# Reshaping a minibinder for a Chloroflexota response regulator

The starting design is a 70-residue helical minibinder that rests its second and third helices against a response regulator transcription factor from Chloroflexota. The structures here are models rather than measurements, so every effect on binding is a prediction too.

Target sequence, possibly one domain of the protein: MQKAVFIGADPQVAEIVRLGICLRWPDVTPLIATTGTGGLELVKEEKPDLVLLKPDFPDKSLTEVVRELREFSDVPLVVLNHQSNDLEHVTALEAGADEYIQLPCELSELTFKVWSLMRRTGSRKSGKAAEPLTKGELKVDPSTHEVTLGDRKLSLTPAEFQLTYLLVKNSGAVVPRAEIEKELSKAGLAATGSVKQHIMRLRQKFQDDAKYPMWFANVPGVGYRFIGGQASGRGWSNGFAPMNSKRKAA

Starting binder: SSEEEEAIRIVREHGGDVDRLMQAILKADVSPELKQYLMQAAMDAYEEGKPPDEIVRLLIEAVRDFFASQ

A model of the two together, with the target as the first chain:
Amino acid sequence: MQKAVFIGADPQVAEIVRLGICLRWPDVTPLIATTGTGGLELVKEEKPDLVLLKPDFPDKSLTEVVRELREFSDVPLVVLNHQSNDLEHVTALEAGADEYIQLPCELSELTFKVWSLMRRTGSRKSGKAAEPLTKGELKVDPSTHEVTLGDRKLSLTPAEFQLTYLLVKNSGAVVPRAEIEKELSKAGLAATGSVKQHIMRLRQKFQDDAKYPMWFANVPGVGYRFIGGQASGRGWSNGFAPMNSKRKAA
Amino acid sequence: SSEEEEAIRIVREHGGDVDRLMQAILKADVSPELKQYLMQAAMDAYEEGKPPDEIVRLLIEAVRDFFASQ
Repeated sequence: MQKAVFIGADPQVAEIVRLGICLRWPDVTPLIATTGTGGLELVKEEKPDLVLLKPDFPDKSLTEVVRELREFSDVPLVVLNHQSNDLEHVTALEAGADEYIQLPCELSELTFKVWSLMRRTGSRKSGKAAEPLTKGELKVDPSTHEVTLGDRKLSLTPAEFQLTYLLVKNSGAVVPRAEIEKELSKAGLAATGSVKQHIMRLRQKFQDDAKYPMWFANVPGVGYRFIGGQASGRGWSNGFAPMNSKRKAA
Repeated sequence: SSEEEEAIRIVREHGGDVDRLMQAILKADVSPELKQYLMQAAMDAYEEGKPPDEIVRLLIEAVRDFFASQ
């Protein structure tokens, strides 16, 4: 952890937060803003590794700051406040906070909860916010860019990985071609080839057949759909018995 | 000392699960300095990927080193 931002107007809470962070991360640069607007600007400029938020600033509500932050950042976000109703805790998490700490709290408790959060979100520092996906024997790990099918490790290009992740995340639903192109463009992969070319290469690596697909189905004029693992991973042995019912290990 | 014995007991009972161990340390009737020392040692050991039985041994040794340095 190199930078942490605290957004809050109470200097006593700010000092407790600074101490709790610096105890575990003594080289951290602690930054402070006393307004919601100032805090959001500071996060944009400094791109911190952690944001802590006490909703006592005068200019914005808790929900406004959290929602605005989440428009541009997935940074680990901790909300701290004195005992209040359970609605504030739930509202903070629903708006996009990662943790809620009830004040007063011991310095050690603050350090532990931040450490636990940073452990859970350690892959976010590498620009990865996505969770690993498992569909039957298929595992897709965005933190390592690894894709495995049973015991086979598949070697995918960045574009092939993004396409696989998008389709598997939406398993069973048709993902429109335009949405696939949009997601590849956001990742800086638009120049790597057409969606059709990426699907063709994926089929080769998955050992899939375009006429009788088991993994990637084309929906003509619309887009593509991931069809594997749904039947085989969840109820496949019971629901899809007719075709390859006993031959999973092959 | 009784503080040393209490800390060793907590590590033995909870050392296999870092979250339970930390909660037990936070609630323990031991000095804030010992709490911080143990928490830092536990955080380090967990981040290094040590197996639970090694973490327990390391933390017991850390308690003893803390009191030997008093």

From helix 2 of the binder, Val18 lies against target Trp115, Asp19 forms a salt bridge with Arg119, Met22 touches Phe112, and Leu26 covers Ser108, Glu109 and Phe112. From helix 3, Met39 meets target Ser108, Met43 lies across Arg24, Phe112 and Trp115, and Tyr46 rests on Trp115 and Arg119. Binder Gln40, Asp44 and Glu47 make polar contacts with target Arg24, and Glu47 also hydrogen-bonds to Trp115.

Each candidate applies swaps to the template, the best binder so far, and replaces it only if predicted to bind better.

## Helix 3 against target Arg24 and Trp115

The first candidate changes methionine 43 to glutamine and glutamate 47 to lysine, and is predicted to bind far worse. It has no reliable placement on the target, so the explanation must be inferred from the template. Glutamine puts a polar amide where methionine lies on aromatic rings, while lysine brings positive charge to a position that pairs with target Arg24.

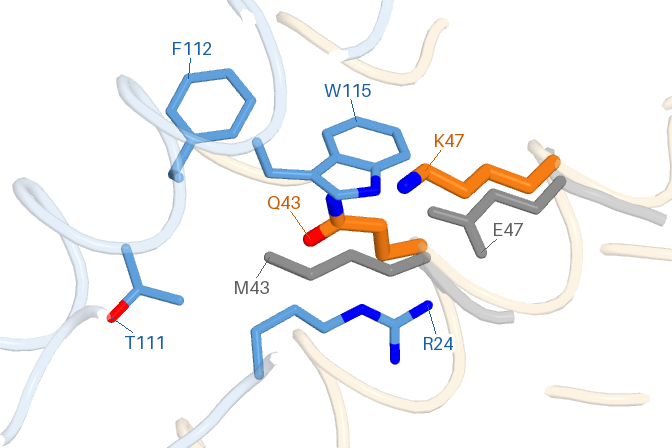
Methionine 43 to glutamine and glutamate 47 to lysine, overlaid on the template's pose near target Arg24, Phe112 and Trp115, with old side chains gray, new ones orange and target residues blue. Only one of the repeated predictions is pictured each time, with dashes for its possible hydrogen bonds; the text follows the consensus of the predictions, so the two can differ.

Swapping lysine 35 to proline, methionine 43 to glutamate and tyrosine 46 to glycine is expected to hurt badly. Lys35 only grazes target Glu106, but the other swaps put a charge against Phe112 and Trp115 and remove the ring lying on Trp115 and Arg119. Proline and glycine can also weaken a helix, and any of these effects might explain why no trustworthy complex emerges.

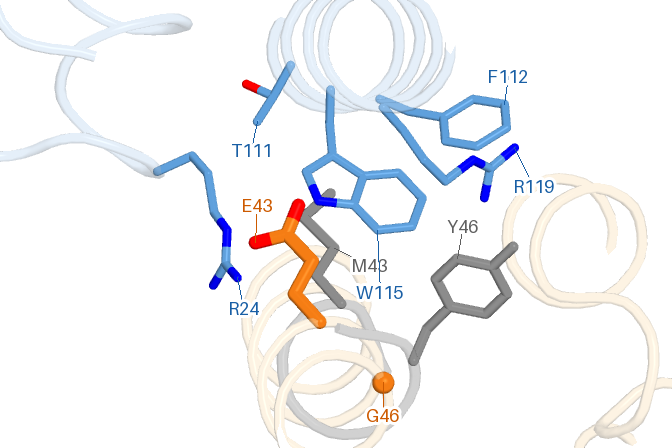
Methionine 43 to glutamate and tyrosine 46 to glycine, overlaid near target Phe112, Trp115 and Arg119.

With methionine 39 to alanine and glutamine 40 to lysine, predicted affinity stays about the same. The contact with target Ser108 and the hydrogen bond to Arg24 both disappear, and neither new side chain finds a lasting partner. Those interactions seem to contribute little, and the template is kept.

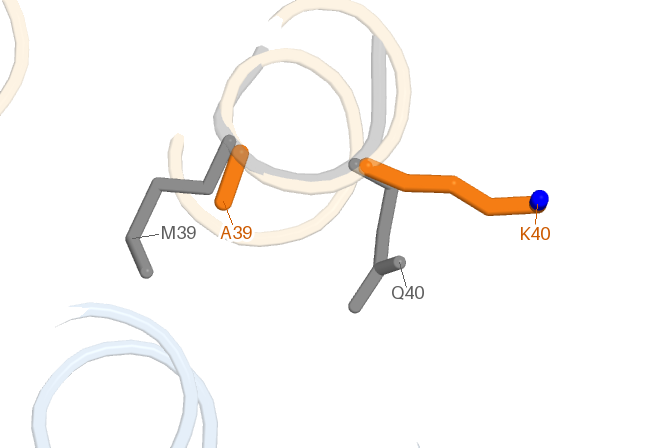
Methionine 39 to alanine and glutamine 40 to lysine, with no target residue near enough to draw.

Changing methionine 22 to glutamine, methionine 43 to leucine and tyrosine 46 to histidine is expected to reduce affinity sharply. In the template, these residues together cover target Phe112 and Trp115. Glutamine and histidine are more polar than what they replace, and leucine is shorter and branched, but with the docking uncertain no single swap can be blamed.

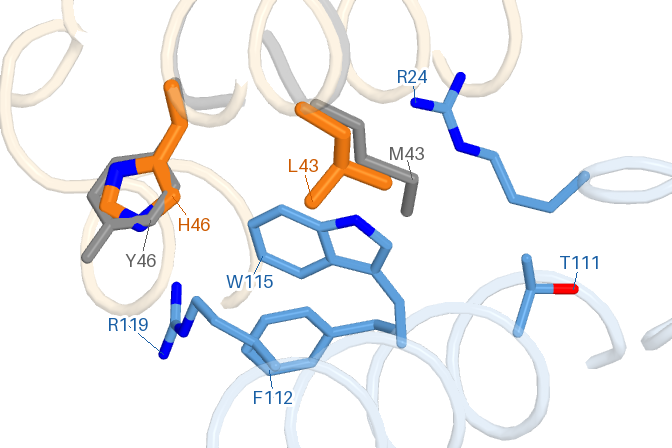
Methionine 43 to leucine and tyrosine 46 to histidine, overlaid near target Phe112, Trp115 and Arg119.

## Helix 2 beside target Phe112 and Arg119

A candidate with aspartate 19 to arginine and glutamine 23 to tryptophan is predicted to bind much worse. The model cannot settle on an arrangement for it. Arginine would turn the salt bridge with target Arg119 into a meeting of like charges, and tryptophan adds bulk where glutamine only brushes Phe112.

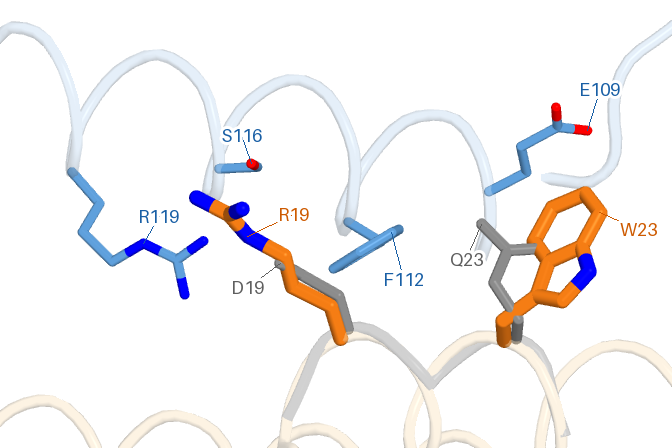
Aspartate 19 to arginine and glutamine 23 to tryptophan, overlaid near target Phe112, Ser116 and Arg119.

Swapping glycine 15 to alanine and methionine 22 to glycine is expected to help. The contacts do not explain why: position 15, in a loop, stays clear of the target, and position 22 goes from resting on target Phe112 to hardly reaching it. Removing bulk might let the helices settle differently, or alanine might steady the loop. Both swaps enter the template.

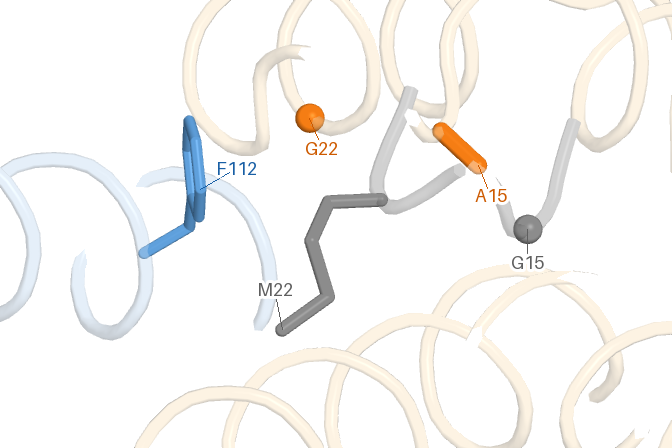
Methionine 22 to glycine and glycine 15 to alanine, shown with target Phe112.

## The polar contacts around target Arg24

The pair methionine 43 to threonine and proline 52 to leucine is expected to hurt considerably. Threonine hydrogen-bonds to target Arg24 and still touches Trp115, but loses Phe112, which binder Leu26 now reaches. Binder Glu47 loses its salt bridge to Arg24 and its packing against Trp115, and Gln40 loses its hydrogen bond. Position 52, in helix 4, is off the interface, though it could act through the binder's fold.

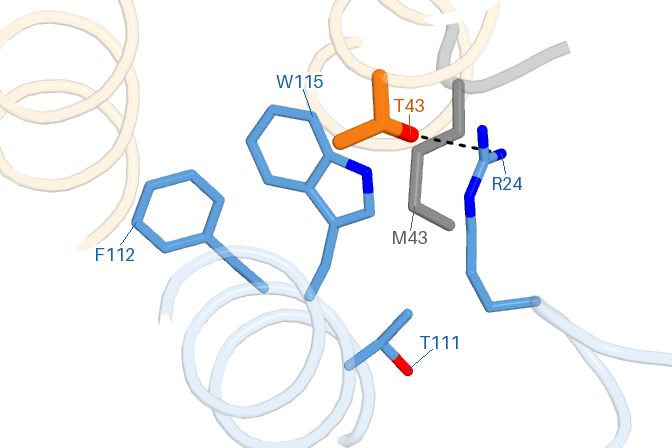
Methionine 43 to threonine, among target Arg24, Thr111, Phe112 and Trp115.

Taking glutamine 36 to arginine and aspartate 44 to isoleucine is expected to reduce affinity greatly. In this template, Gln36 hydrogen-bonds to the backbone of target Ser108 and Asp44 pairs with Arg24. Neither replacement holds on to the target, the binder shifts, and its Gln40 lets go of Arg24. Isoleucine cannot form a salt bridge, which plausibly accounts for part of the loss.

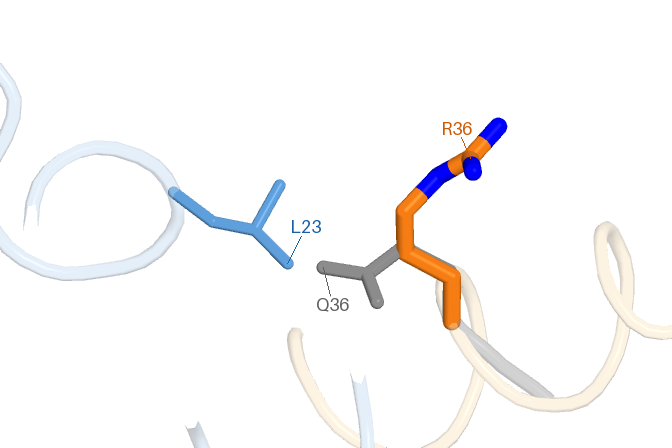
Glutamine 36 to arginine near target Leu23, with the old binder laid onto the new pose.

Combining glutamate 6 to alanine, methionine 43 to threonine and glutamate 47 to aspartate leaves predicted binding essentially level. Position 6 is away from the target, and Thr43 makes the same contacts as in the earlier threonine candidate. This time, however, Asp47 keeps the salt bridge to target Arg24 and the contacts with Trp115. Smaller contacts reshuffle, with binder Gln36 moving onto target Leu107 and Thr111.

The template stays, but the comparison suggests that threonine can be tolerated at 43, perhaps provided an acid at 47 still reaches target Arg24.

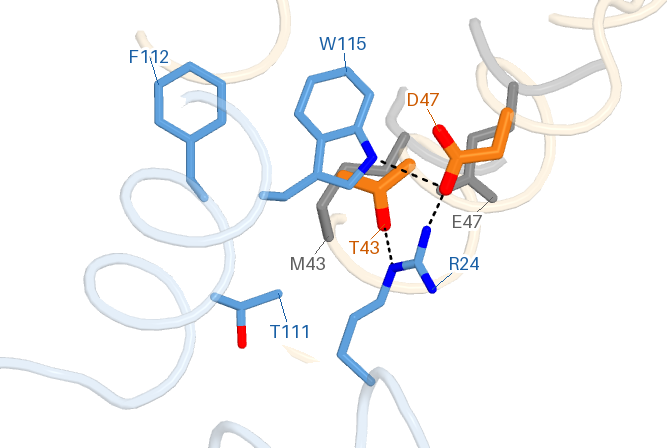
Methionine 43 to threonine and glutamate 47 to aspartate, beside target Arg24 and Trp115.

A candidate carrying methionine 43 to proline, aspartate 44 to proline and glutamate 47 to isoleucine is predicted to bind far worse. No dependable complex is found. Both acids that pair with target Arg24 are gone, and consecutive prolines, which cannot donate backbone hydrogen bonds, probably distort helix 3.

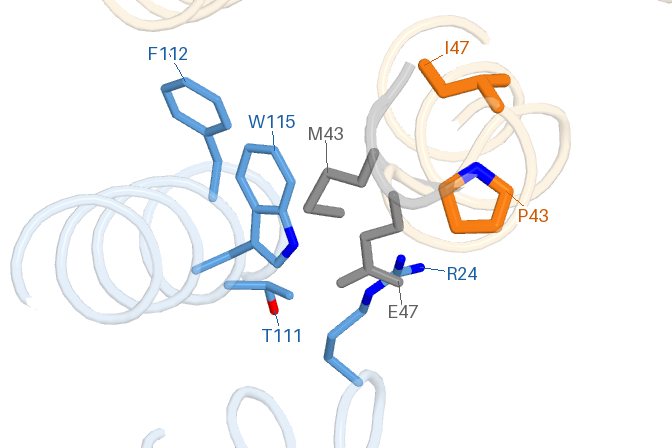
Methionine 43 to proline and glutamate 47 to isoleucine, overlaid near target Arg24 and Trp115.

Swapping methionine 43 to phenylalanine, aspartate 44 to glutamate and glutamate 47 to lysine is expected to hurt severely. The binder's position becomes uncertain. Although 44 stays acidic, lysine would face the positive charge of target Arg24, and a rigid ring at 43 may fit poorly where flexible methionine lies against Phe112 and Trp115.

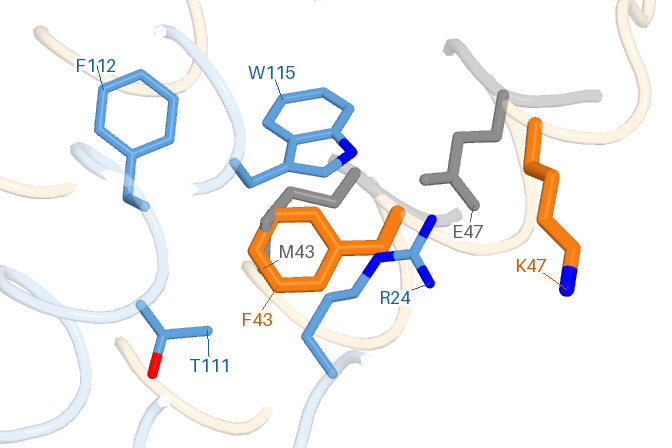
Methionine 43 to phenylalanine and glutamate 47 to lysine, near target Arg24, Phe112 and Trp115.

## The surface from target Ser108 to Arg119

Changing leucine 26 to valine and methionine 39 to isoleucine is expected to enhance affinity. In the current template, Leu26 touches target Glu109 and Met39 lies on Phe112. Valine keeps Glu109 and adds Phe112, while isoleucine maintains its predecessor's contact. Compact, branched side chains may fit this ring more snugly, though their separate contributions are unknown. This candidate becomes the template.

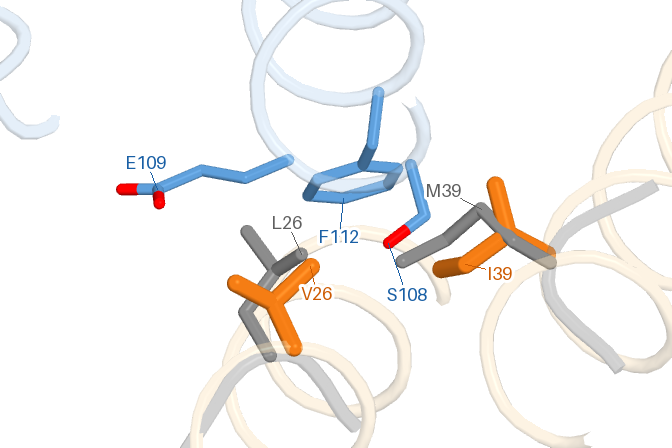
Leucine 26 to valine and methionine 39 to isoleucine, beside target Ser108, Glu109 and Phe112.

With aspartate 19 to tyrosine, glutamine 23 to valine and methionine 43 to leucine, the binder is predicted to bind much worse. The template's Asp19 pairs with target Arg119 and hydrogen-bonds to Ser116 and the backbone of Gly188, a network that uncharged, bulky tyrosine is unlikely to reproduce. Gln23 scarcely meets the target, but leucine may also disturb the fit against Trp115. No credible pose is available to separate these effects.

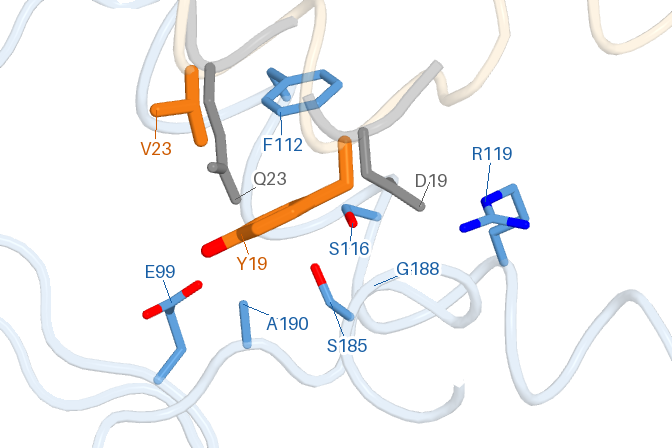
Aspartate 19 to tyrosine and glutamine 23 to valine, overlaid near target Phe112, Ser116, Arg119 and Gly188.

Swapping isoleucine 39 to phenylalanine and glutamate 47 to leucine is expected to reduce affinity steeply. The modeled docking is unreliable. Leucine can supply neither the salt bridge to target Arg24 nor the hydrogen bond to Trp115, and phenylalanine may crowd Phe112 where isoleucine fits.

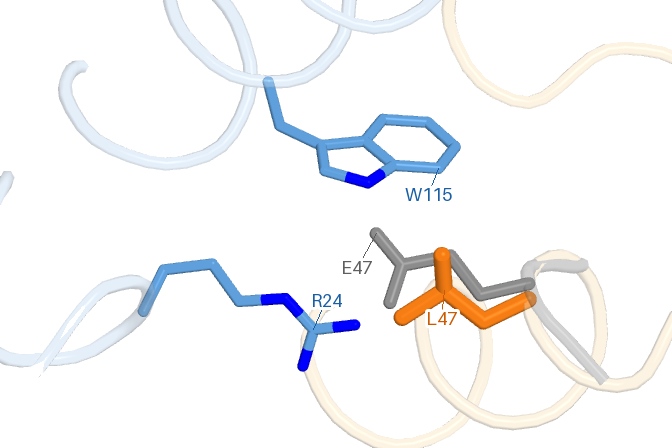
Glutamate 47 to leucine, overlaid beside target Arg24 and Trp115.

The combination of aspartate 19 to asparagine, glutamine 36 to lysine and aspartate 44 to glutamate is expected to hurt a great deal. Asparagine keeps the shape but drops the charge that pairs with target Arg119, lysine replaces the amide bonded to Ser108, and glutamate lengthens the acid facing Arg24. The complex is too uncertain to show which matters, but even conservative swaps can disturb a salt bridge.

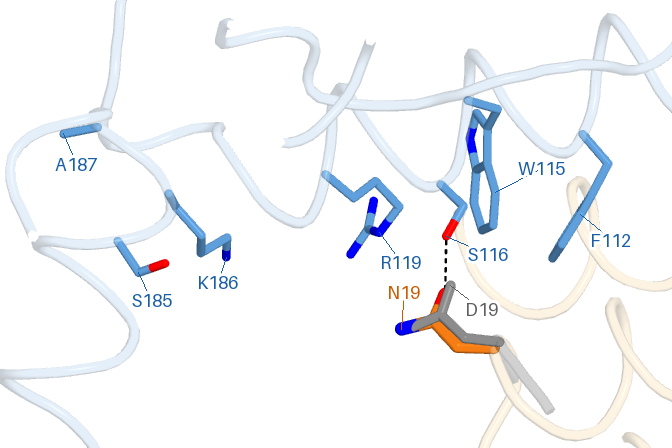
Aspartate 19 to asparagine, near target Trp115, Ser116 and Arg119.

A candidate with valine 18 to isoleucine, glutamine 23 to glutamate and glutamine 36 to leucine is predicted to bind better. Position 18 still rests on target Trp115, and 23 still only skims Phe112. Leu36 gives up the backbone hydrogen bond to Ser108 but stays against that residue and reaches target Leu23, while binder Gln40 loses its bond to Arg24. The new hydrophobic contact is a plausible source of the gain, though it is not tested alone. All three swaps join the template.

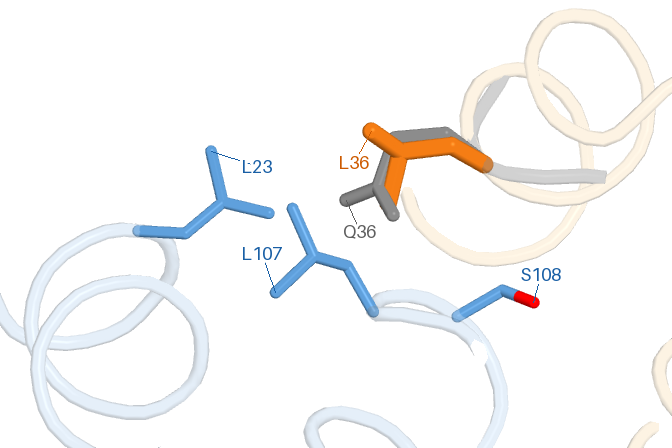
Glutamine 36 to leucine, beside target Leu23, Leu107 and Ser108.

## Binder positions 43 and 47

Changing methionine 43 to alanine and glutamate 47 to tyrosine is expected to reduce affinity substantially. Both positions still touch target Arg24 and Trp115, tyrosine keeps a hydrogen bond to Trp115, and binder Glu23 and Leu36 gain contacts with Phe112 and Leu107, respectively. The salt bridge from 47 is gone, however, and alanine offers less surface. Extra packing apparently does not make up for these losses.

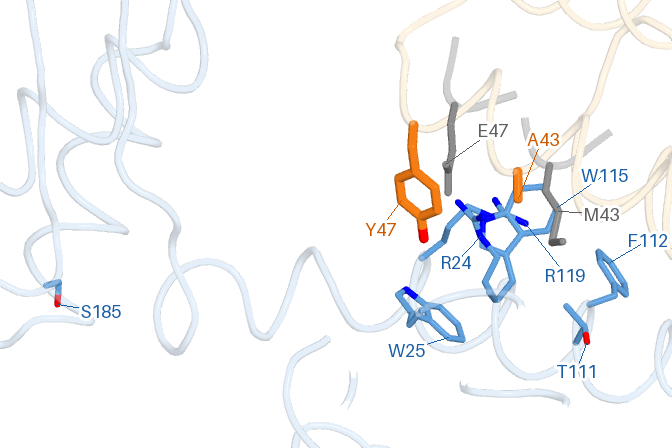
Glutamate 47 to tyrosine and methionine 43 to alanine, near target Arg24, Phe112 and Trp115.

Swapping methionine 43 to glutamine, glutamate 47 to lysine and glutamate 48 to aspartate is expected to hurt heavily. Gln43 stays against target Arg24 and Trp115 and adds a hydrogen bond to the arginine, while position 48 remains off the interface. Lys47 loses the salt bridge and the bond to Trp115 and sits close to Arg24, making charge repulsion a likely contributor.

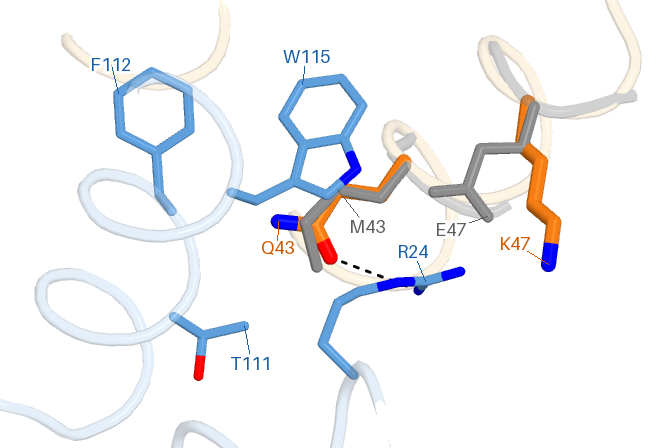
Methionine 43 to glutamine and glutamate 47 to lysine, beside target Arg24 and Trp115.

## What the target asks of a binder

The best design is the standing template, which differs from the start by Ala15, Ile18, Gly22, Glu23, Val26, Leu36 and Ile39. It is predicted to bind far better than the starting design, with a confidently modeled interface.

Final binder: SSEEEEAIRIVREHAGDIDRLGEAIVKADVSPELKLYLIQAAMDAYEEGKPPDEIVRLLIEAVRDFFASQ

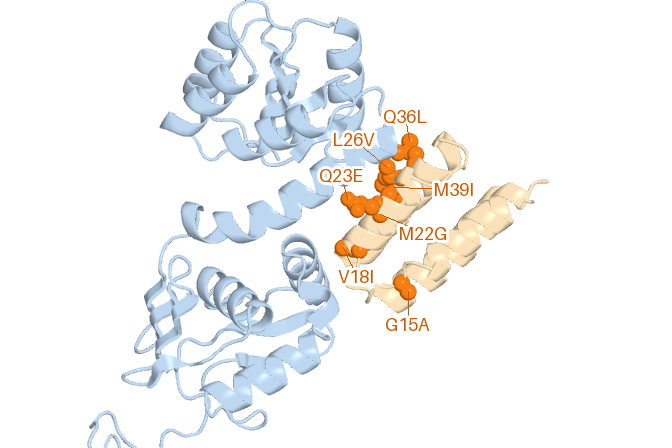
The final complex, with the target pale blue, the binder pale orange and the side chains that differ from the start as orange spheres.

The predictions favor acids facing the target's arginines: binder Asp19 at Arg119, and Asp44 and Glu47 at Arg24. Every candidate lacking an acid at 47 is predicted to bind far worse, while aspartate there is tolerated in one combination. Aspartate is the safest choice at 19 and 44, although no swap is tested alone.

Between these charges, the predictions favor nonpolar cover for the target's rings, with binder Ile18, Met43 and Tyr46 on Trp115, and compact Val26 and Ile39 on Phe112. Methionine is the best-supported residue at 43, with threonine a conditional alternative, and 22 needs no large side chain. Toward the edge, binder Leu36 and Gln40 meet target Leu23, and Pro32 and Lys35 meet Glu106, the lysine through a salt bridge.

The modeled outcomes argue against positive charge at binder positions 19, 36 or 47, prolines in the middle of helix 3, and trading a salt bridge for more packing. The hydrogen bonds from binder Gln36 and Gln40, by contrast, appear expendable.